# An antibody Fv against a TNase-like domain

Our starting design is an antibody Fv, its heavy and light variable domains set against a helical face and neighbouring loop of a TNase-like domain-containing protein from Bacteria candidate phyla. The structures are all models, and computation alone decides whether a change strengthens binding, weakens it or leaves it be.

Here is the target, which may be one domain of the protein: MSPFIVSAVSEVDAFRVMYGWKMGSRSGAFIRLANYHGPRKGNPGYEKAVKMLTALVLGKRIHVGKVVKVKGKDLVAEIFVNGRNLNEYLN

And here is the starting design: VH: QVQLLESGGKLVKPGGSLRLSCAASGFTFDDYAMIWIRQAPGKGLEWISYINYSGSVTIYADSLMGRFTISRDNAKNSLYLQMNSLRTEDTAVYYCARSPGGGDGLITAEDLNIHWGQGTLVTVSS VL: DIVMTQSPLSLPVTPGEPASISCRSSQSLLYNNNFNLLEWYLQKPGQSPQLLIYLASNRASGVPDRFSGSGSGTDFTLKISRVEAEDAGVYYCMQDRTLTDTFGGGTKVEIK

This is the structural model for those sequences.
């Protein structure tokens, strides 16, 4: 799949991509990291996770691996940065 | 134009109590975790306490456990630090600070900056 | 708590020359073999501290590229490639590895 350029981070695990994504008749603006198990808003460490994810992805290329599902308007998938699964950086 | 303004610092005798306030404006206060940090005169910075966006999680430096209580009132855009059993070692400028990150907002590189208040001086002396 | 030790305590510098500040931690700051959870702050005289570097090597927004951070695990360095007068102040490292952050004792940079 062609690389996507991340224009923003929403919650630690959702990334807005510059031109959106399309898969068949479905489309959306956000790609969501499958199997994220790190802190979420309200939990200790959330702010650190925001720093780490933003440093890795914001303004950078990401590659989508296996698509797990479409959840609403989000494409839930494996995401790769610099040839590594993003979860290997975070978990 | 994030603004944080601490107040309530004054001279207090050892053993006394004091409540500091921090008034927040220019951002959606209940989207952000908040921190208290202090600096004794001529000394370095010391992290004191953290409170998450809702107030449901609080964390304290080990050396201060049991004497200080962080709280927030999201309806009033205010952060508080209740200080009890004050000691001369607690003499410092106390800063409130906004942690990076936000709730439903989109995060850019500029949102990673910590925003600090101007500080309020607490003096503990007989 | 993780103890953070800075050196030197004071650093007089001639404008235009480089400066180097060391920070050591009592425990590793490395997270998931990928991130060093260390920050650098500058407190200019009469001002609140400002973030310079996060995750050991990333410059905060608006920080000039003459500032760079490096290091891993327990040993970290902040470098200023060409010191300017506005760089005077006290520099602090801070570990963000634990929930109870701790700061180094500071390094006072003075312009000669």
């Amino acid at each position: 799949m062609s690389p996507f350029i991340v224009s923003a981070v929403s919650e630690v695990d959702a990334f807005r991509v510059m031109y959106g994504w399309k898969m068949g008749s479905r489309s959306g603006a956000f790609i969501r990291l499958a199997n994220y198990h790190g802190p979420r808003k309200g939990n200790p460490g959330y702010e650190k996770a925001v720093k780490m994810l933003t440093a890795l992805v914001l303004g950078k290329r990401i590659h989508v691996g296996k698509v797990v599902k479409v959840k609403g308007k989000d494409l839930v998938a494996e995401i790769f940065v610099n040839g590594r699964n993003l979860n290997e950086y975070l978990n | 134009q994030v603004q944080l303004l601490e107040s309530g610092g004054k001279l207090v005798k050892p053993g006394g109590s004091l409540r500091l306030s921090c008034a927040a404006s220019g951002f959606t206060f209940d989207d952000y975790a908040m921190i208290w940090i202090r600096q004794a005169p001529g000394k370095g910075l010391e992290w004191i306490s953290y409170i998450n966006y809702s107030g449901s999680v609080t964390i304290y430096a080990d050396s201060l456990m049991g004497r200080f209580t962080i709280s927030r009132d999201n309806a009033k855009n205010s952060l508080y630090l209740q200080m009890n059993s004050l000691r001369t070692e607690d003499t410092a400028v106390y800063y409130c600070a906004r942690s990076p990150g936000g709730g439903d907002g989109l995060i850019t590189a500029e949102d990673l900056n910590i925003h600090w208040g101007q500080g309020t001086l607490v003096t503990v002396s007989s | 708590d993780i103890v953070m030790t800075q050196s030197p305590l004071s650093l007089p510098v001639t404008p235009g020359e480089p400066a180097s500040i060391s920070c050591r931690s009592s425990q590793s700051l490395l997270y998931n073999n990928n991130f060093n959870l260390l920050e650098w702050y500058l407190q200019k005289p009469g001002q609140s501290p400002q973030l310079l570097i996060y995750l050991a090597s990333n410059r905060a927004s608006g920080v000039p590229d003459r500032f760079s951070g490096s290091g891993s695990g327990t040993d970290f360095t902040l470098k200023i490639s060409r010191v300017e007068a506005e760089d005077a102040g006290v520099y602090y490292c801070m570990q963000d590895r634990t929930l109870t952050d701790t700061f180094g004792g500071g390094t006072k940079v003075e312009i000669k």

Numbering runs sequentially along each chain, without an antibody scheme. Residues marked heavy or light are the antibody's, and the others are the target's.

On the heavy side, CDR-H1 and CDR-H2 meet the target loop from Lys41 to Pro44, while CDR-H3 reaches the strand around Val9. The light chain lies along the helices, with CDR-L1 over Met52, Leu56 and Tyr89. In between, light Asp96 forms salt bridges with Lys48 and Lys51, and light Glu39 also pairs with Lys51. We compare each candidate with the parent sequence, meaning the best design so far.

## The light chain and the helical face

We begin with light N34S and light L99F, and predicted binding is far weaker. In the parent sequence, light Asn34 hydrogen-bonds to Arg84 and rests against Tyr89, while light Leu99, in CDR-L3, leans on Pro44. Serine has less reach and phenylalanine more bulk, and either could matter. But this candidate has no reliable pose, so we cannot see what goes amiss.

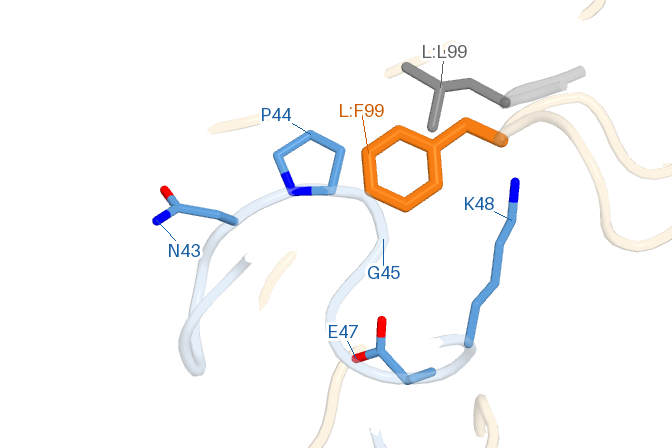
Light L99F is laid onto the earlier pose near target Asn43, Pro44, Glu47 and Lys48, with the old side chain gray, the new one orange and the target blue. Dashes in these pictures mark polar contacts in a single prediction; a bond that most other predictions lack is treated as absent in the text.

Light F35R with light R97K is predicted to be severely damaging. Light Phe35 sits on the nonpolar patch of Met52, Leu56 and Tyr89, whereas light Arg97 only grazes Lys48. Again the model cannot place the antibody with confidence. Putting a charge on that patch seems the likelier problem, although the changes are not tested separately.

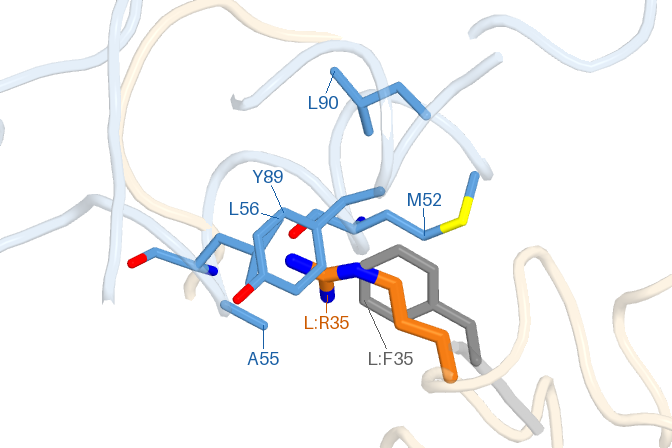
Light F35R is superimposed on the earlier pose beside target Met52, Leu56 and Tyr89.

For light F35M and light L55T, predicted binding is also much weaker. Both original side chains cover Met52, light Leu55 doing so from CDR-L2. Methionine is hydrophobic but lacks the flat ring, and threonine is shorter and more polar than leucine. Perhaps together they cover the patch too poorly, but there is no dependable pose to check.

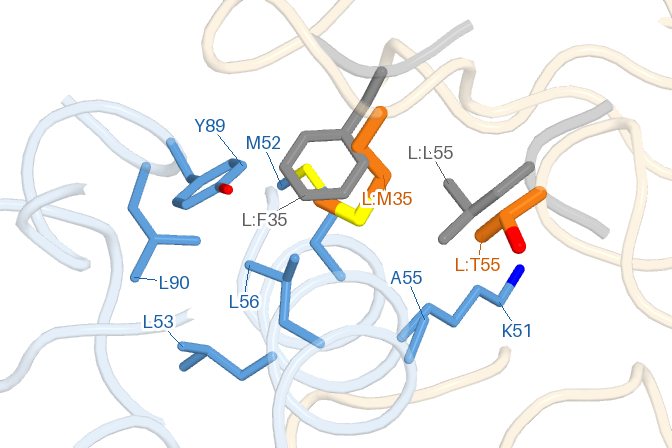
Light F35M and L55T are overlaid on the earlier pose around target Met52, Ala55, Leu56 and Tyr89.

Next come light N32E and light N34E, which are predicted to be very damaging. Light Asn32 normally touches Asn91 and hydrogen-bonds to its backbone, and light Asn34 bonds to Arg84. You might expect an acid to suit that arginine, but Glu88 is nearby, and a carboxylate cannot donate a hydrogen bond to a backbone carbonyl as an amide can. With the pose unresolved, these remain possible explanations.

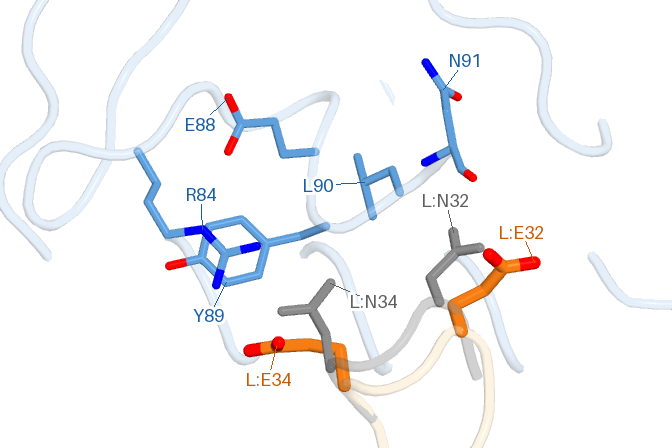
Light N32E and N34E are shown with target Arg84, Glu88, Tyr89 and Asn91.

## From Lys41 to Lys48

Combine heavy N52L with heavy I59V, and predicted binding is far weaker. In the parent sequence, heavy Asn52 hydrogen-bonds to the Gly42 backbone and heavy Ile59 rests on Pro44. Leucine's side chain cannot make that bond, and valine offers the proline less surface. No convincing pose emerges, and we cannot divide the effect between them.

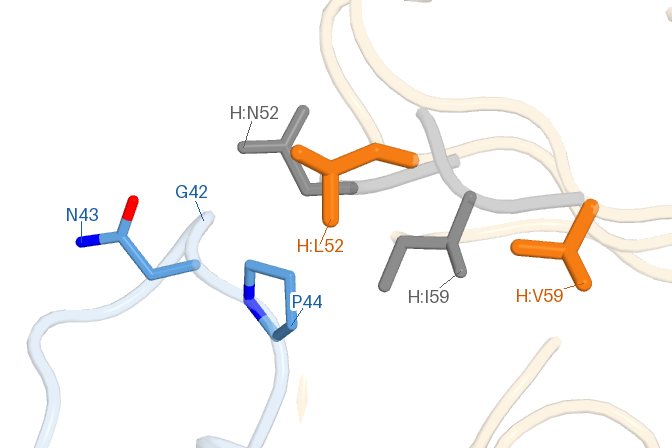
Heavy N52L and I59V appear beside target Gly42, Asn43 and Pro44.

With light L99D alone, predicted binding is stronger. Leucine's contact with Pro44 gives way to a salt bridge between aspartate and Lys48. Elsewhere, light Tyr54 settles against Ala55 and light Leu37 leaves Met52. The reasonable inference is that pairing with the lysine's positive charge is worth more here than touching the proline. This candidate becomes the parent sequence.

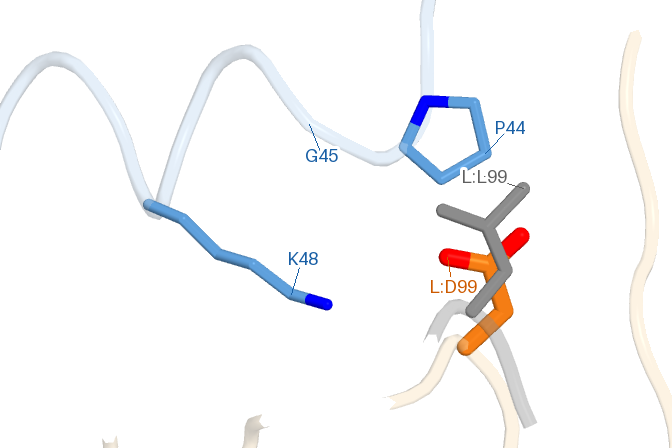
Light L99D is shown near target Pro44, Gly45 and Lys48.

Heavy Y53S with light N34R is predicted to be tolerated, with binding about the same. Heavy Tyr53 lies against Lys41 and Gly42; serine keeps only the Gly42 contact, adding a backbone hydrogen bond there. Light Arg34 stays on Tyr89 but loses asparagine's bonds to Arg84 and the backbone of Glu88 and Tyr89.

The neighbours adjust too. Heavy Tyr50 leaves Glu47 and, along with heavy Asn52, bonds to Asn43, while heavy Pro100 meets Glu47 and heavy Asp31 loses its backbone bond to Lys41. Gains and losses may cancel, and we keep the parent sequence.

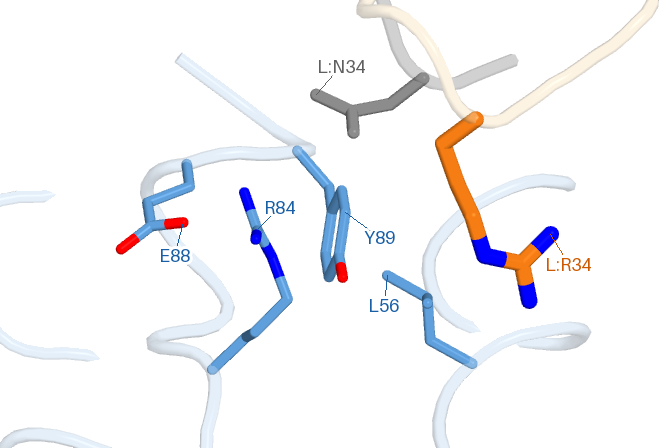
Light N34R is shown among target Leu56, Arg84, Glu88 and Tyr89.

Heavy D31S with light D99Y gives weaker predicted binding. Heavy Ser31 keeps the backbone hydrogen bond to Lys41, though it carries no charge. Light Tyr99 returns to Pro44 and gives up the Lys48 salt bridge. New hydrogen bonds form elsewhere, while heavy Leu106 leaves Arg16 and light Tyr54 leaves Ala55. The result fits a preference for an acid at light 99, but the heavy change may contribute.

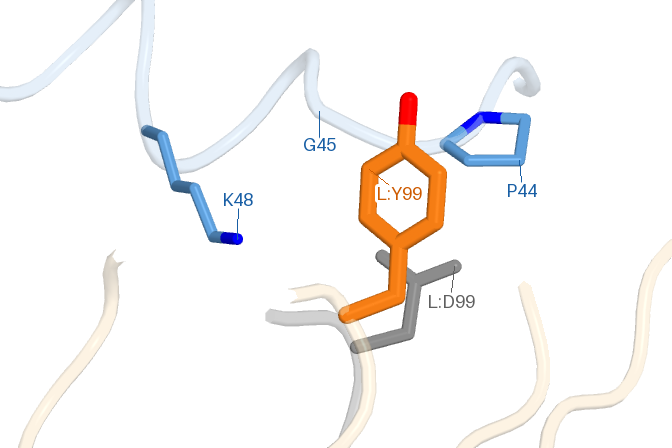
Light D99Y appears alongside target Pro44, Gly45 and Lys48.

## The CDR3 loops

Heavy G103Y leaves predicted binding essentially unchanged. Glycine hardly reaches Lys41, whereas tyrosine lies against Lys41 and Glu11 and hydrogen-bonds to the latter. So there is room for a ring, yet the added contacts bring no clear benefit, perhaps because they are offset by the loss of glycine's backbone freedom. We do not carry it forward.

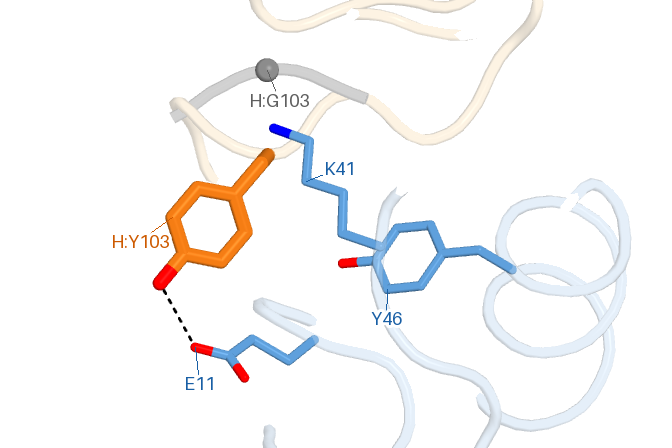
Heavy G103Y is shown with target Glu11, Lys41 and Tyr46.

The pairing of heavy I114G and light D96E is predicted to be advantageous. Heavy 114 has no lasting contact with the target before or after. Light Glu96 does what aspartate did: it lies against Lys48, bonds to it through the backbone and forms a salt bridge with Lys51. Heavy Leu106 even loses touch with Ser10. The contacts do not explain the gain, and we cannot assign it to either change. Both enter the parent sequence.

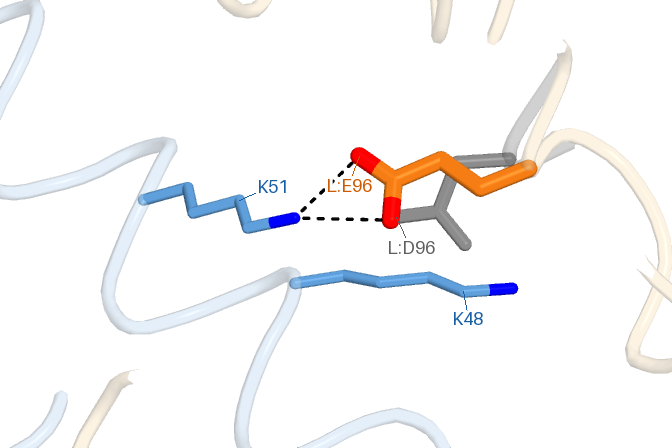
Light D96E is shown beside target Lys48 and Lys51.

Heavy L106K is predicted to be tolerated, neither helping nor hurting appreciably. Leucine rests on Phe30, while lysine only brushes Val9. That hydrophobic contact apparently contributes little, and the parent sequence stands.

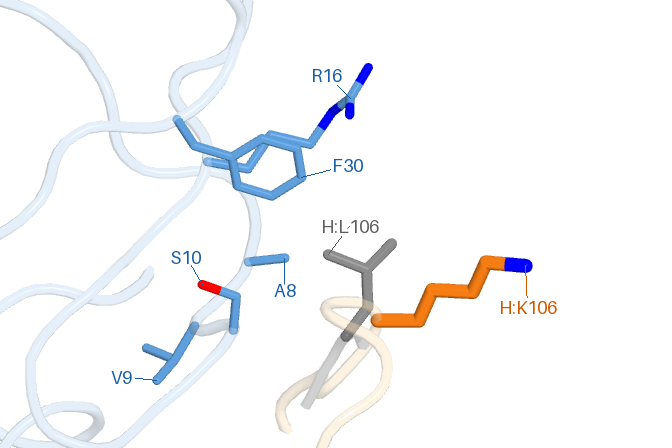
Heavy L106K appears with target Ala8, Val9, Ser10, Arg16 and Phe30.

When heavy D31Q joins light E96S, predicted binding is weaker. Heavy Gln31 keeps its backbone bond to Lys41 and adds a side-chain bond, and heavy Gly103 also bonds to that lysine. Light Ser96 retains the backbone bond to Lys48 but loses both the packing there and the salt bridge to Lys51. That loss is a plausible cause, although this candidate removes an acid from each chain.

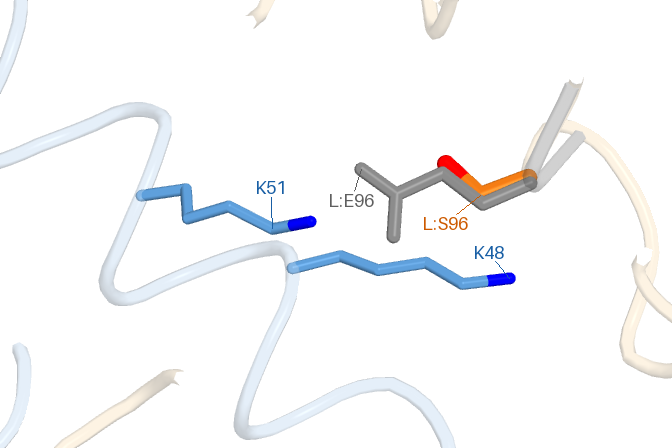
Light E96S is shown next to target Lys48 and Lys51.

Heavy P100F with heavy L112M makes predicted binding stronger. Proline scarcely touches Glu47 and Lys51, but phenylalanine lies against Lys51, whose long hydrocarbon stem suits a ring. Heavy 112 withdraws: leucine presses on Lys51 and Thr54, whereas methionine just skims Thr54 and Leu58.

Around them, heavy Leu106 regains Ser10, heavy Thr108 meets Ala8 and light Tyr54 reaches Thr54, while heavy Ile107 leaves Val50. The gain may come from this repacking as a whole, and both changes are carried forward.

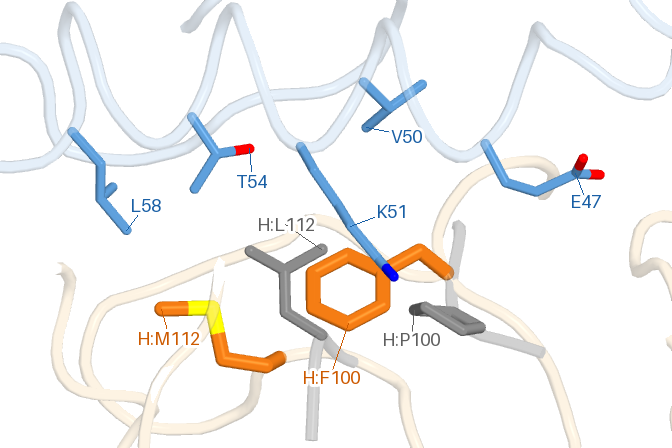
Heavy P100F and L112M are shown among target Glu47, Val50, Lys51, Thr54 and Leu58.

## CDR-H2 and the light-chain rim

Heavy V57I with light N34R is predicted to be damaging. Isoleucine touches Pro44 just as valine does. Light Arg34 remains against Tyr89 but lacks asparagine's hydrogen bond to its backbone, and light Tyr54 slips off Thr54. Remember that the same arginine appeared in a tolerated pair, so its effect may depend on context, or the bulkier isoleucine may be responsible.

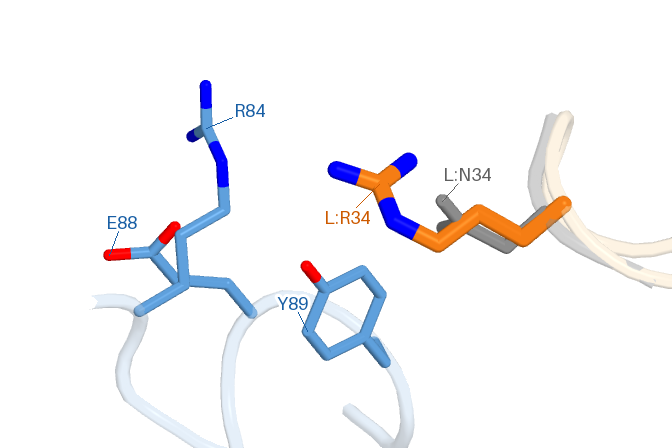
Light N34R is shown near target Arg84, Glu88 and Tyr89.

For heavy Y53G and light T98N, predicted binding is much weaker. Glycine loses tyrosine's hold on Lys41 and Gly42, while light Asn98 preserves threonine's backbone bond to Lys48. Heavy Asp31 and light Asn34 lose hydrogen bonds, and heavy Thr108 leaves Ala8. Serine at heavy 53 was tolerated in its pair and still touched Gly42, so losing that contact altogether may matter more than losing the ring. We cannot rule out the light change.

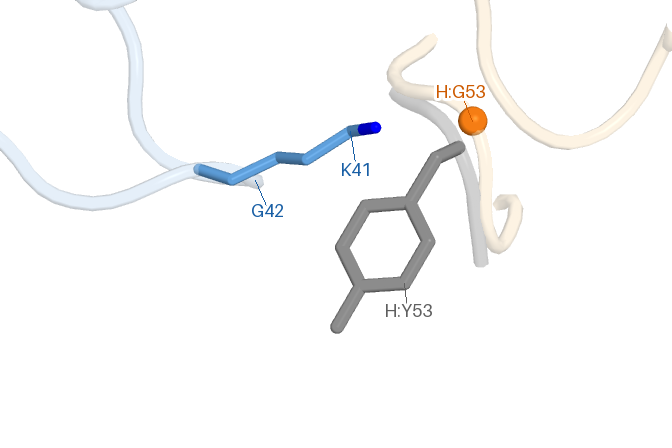
Heavy Y53G appears beside target Lys41 and Gly42.

Heavy N52R together with heavy I59G is predicted to be strongly damaging. Arginine abandons the Gly42 hydrogen bond and lies against Pro44, which glycine at heavy 59 no longer reaches. Contacts with Lys41, Ala8 and Thr54 also go. Both candidates that alter this pair of positions fare badly, suggesting a close fit to the loop, though neither separates their roles.

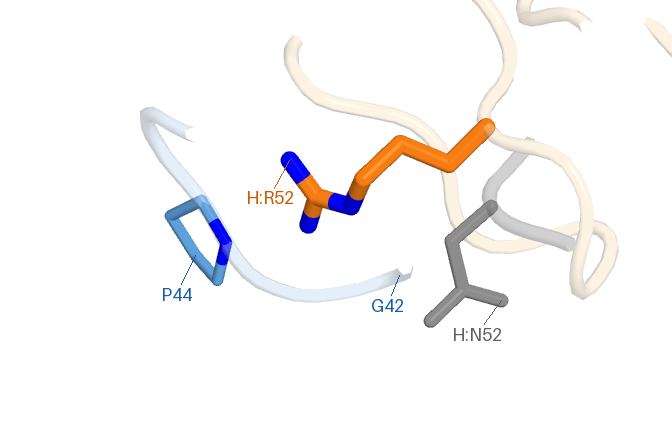
Heavy N52R is shown with target Gly42 and Pro44.

## The interface as a whole

The best design overall carries light L99D and D96E with heavy P100F, L112M and I114G. Its predicted binding is far stronger than the starting design's, and its interface is modelled with confidence.

Its sequence is: VH: QVQLLESGGKLVKPGGSLRLSCAASGFTFDDYAMIWIRQAPGKGLEWISYINYSGSVTIYADSLMGRFTISRDNAKNSLYLQMNSLRTEDTAVYYCARSFGGGDGLITAEDMNGHWGQGTLVTVSS VL: DIVMTQSPLSLPVTPGEPASISCRSSQSLLYNNNFNLLEWYLQKPGQSPQLLIYLASNRASGVPDRFSGSGSGTDFTLKISRVEAEDAGVYYCMQERTDTDTFGGGTKVEIK

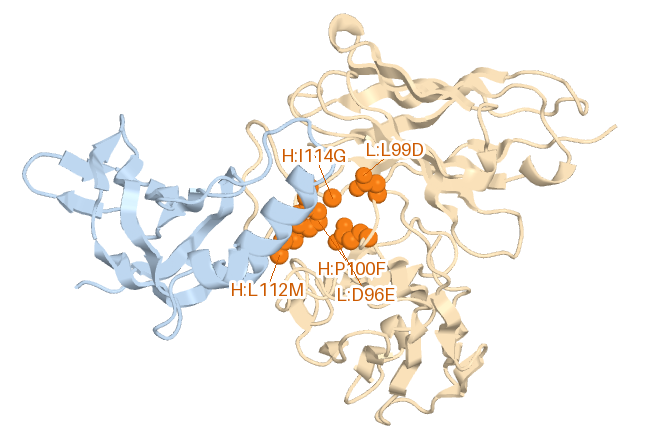
The whole final complex shows the target in pale blue, the antibody in pale orange and the side chains that differ from the start as orange spheres.

So what does this target want? The predictions favor acids facing its helical lysines: aspartate at light 99 for Lys48, the one gain traced to a single change, and glutamate at light 96 for Lys51, alongside light Glu39. They also favor phenylalanine against Lys51 at heavy 100, at least with methionine at heavy 112 and glycine at heavy 114.

Around that centre, they favor keeping light Phe35 and Leu55 as hydrophobic cover for Met52, and neutral amides at light 32 and 34 for the backbone near Tyr89. The target loop seems best served by heavy Asn52 bonding to Gly42, heavy Ile59 on Pro44, a side chain at heavy 53 and heavy Asp31 beside Lys41. Heavy 103 and 106 look more forgiving.

Most of the evidence on what to avoid comes from paired changes. With that caution, the predictions argue against removing those acids, putting charge on the Met52 patch, placing glutamates at both light 32 and 34, or cutting heavy 53 or 59 back to glycine.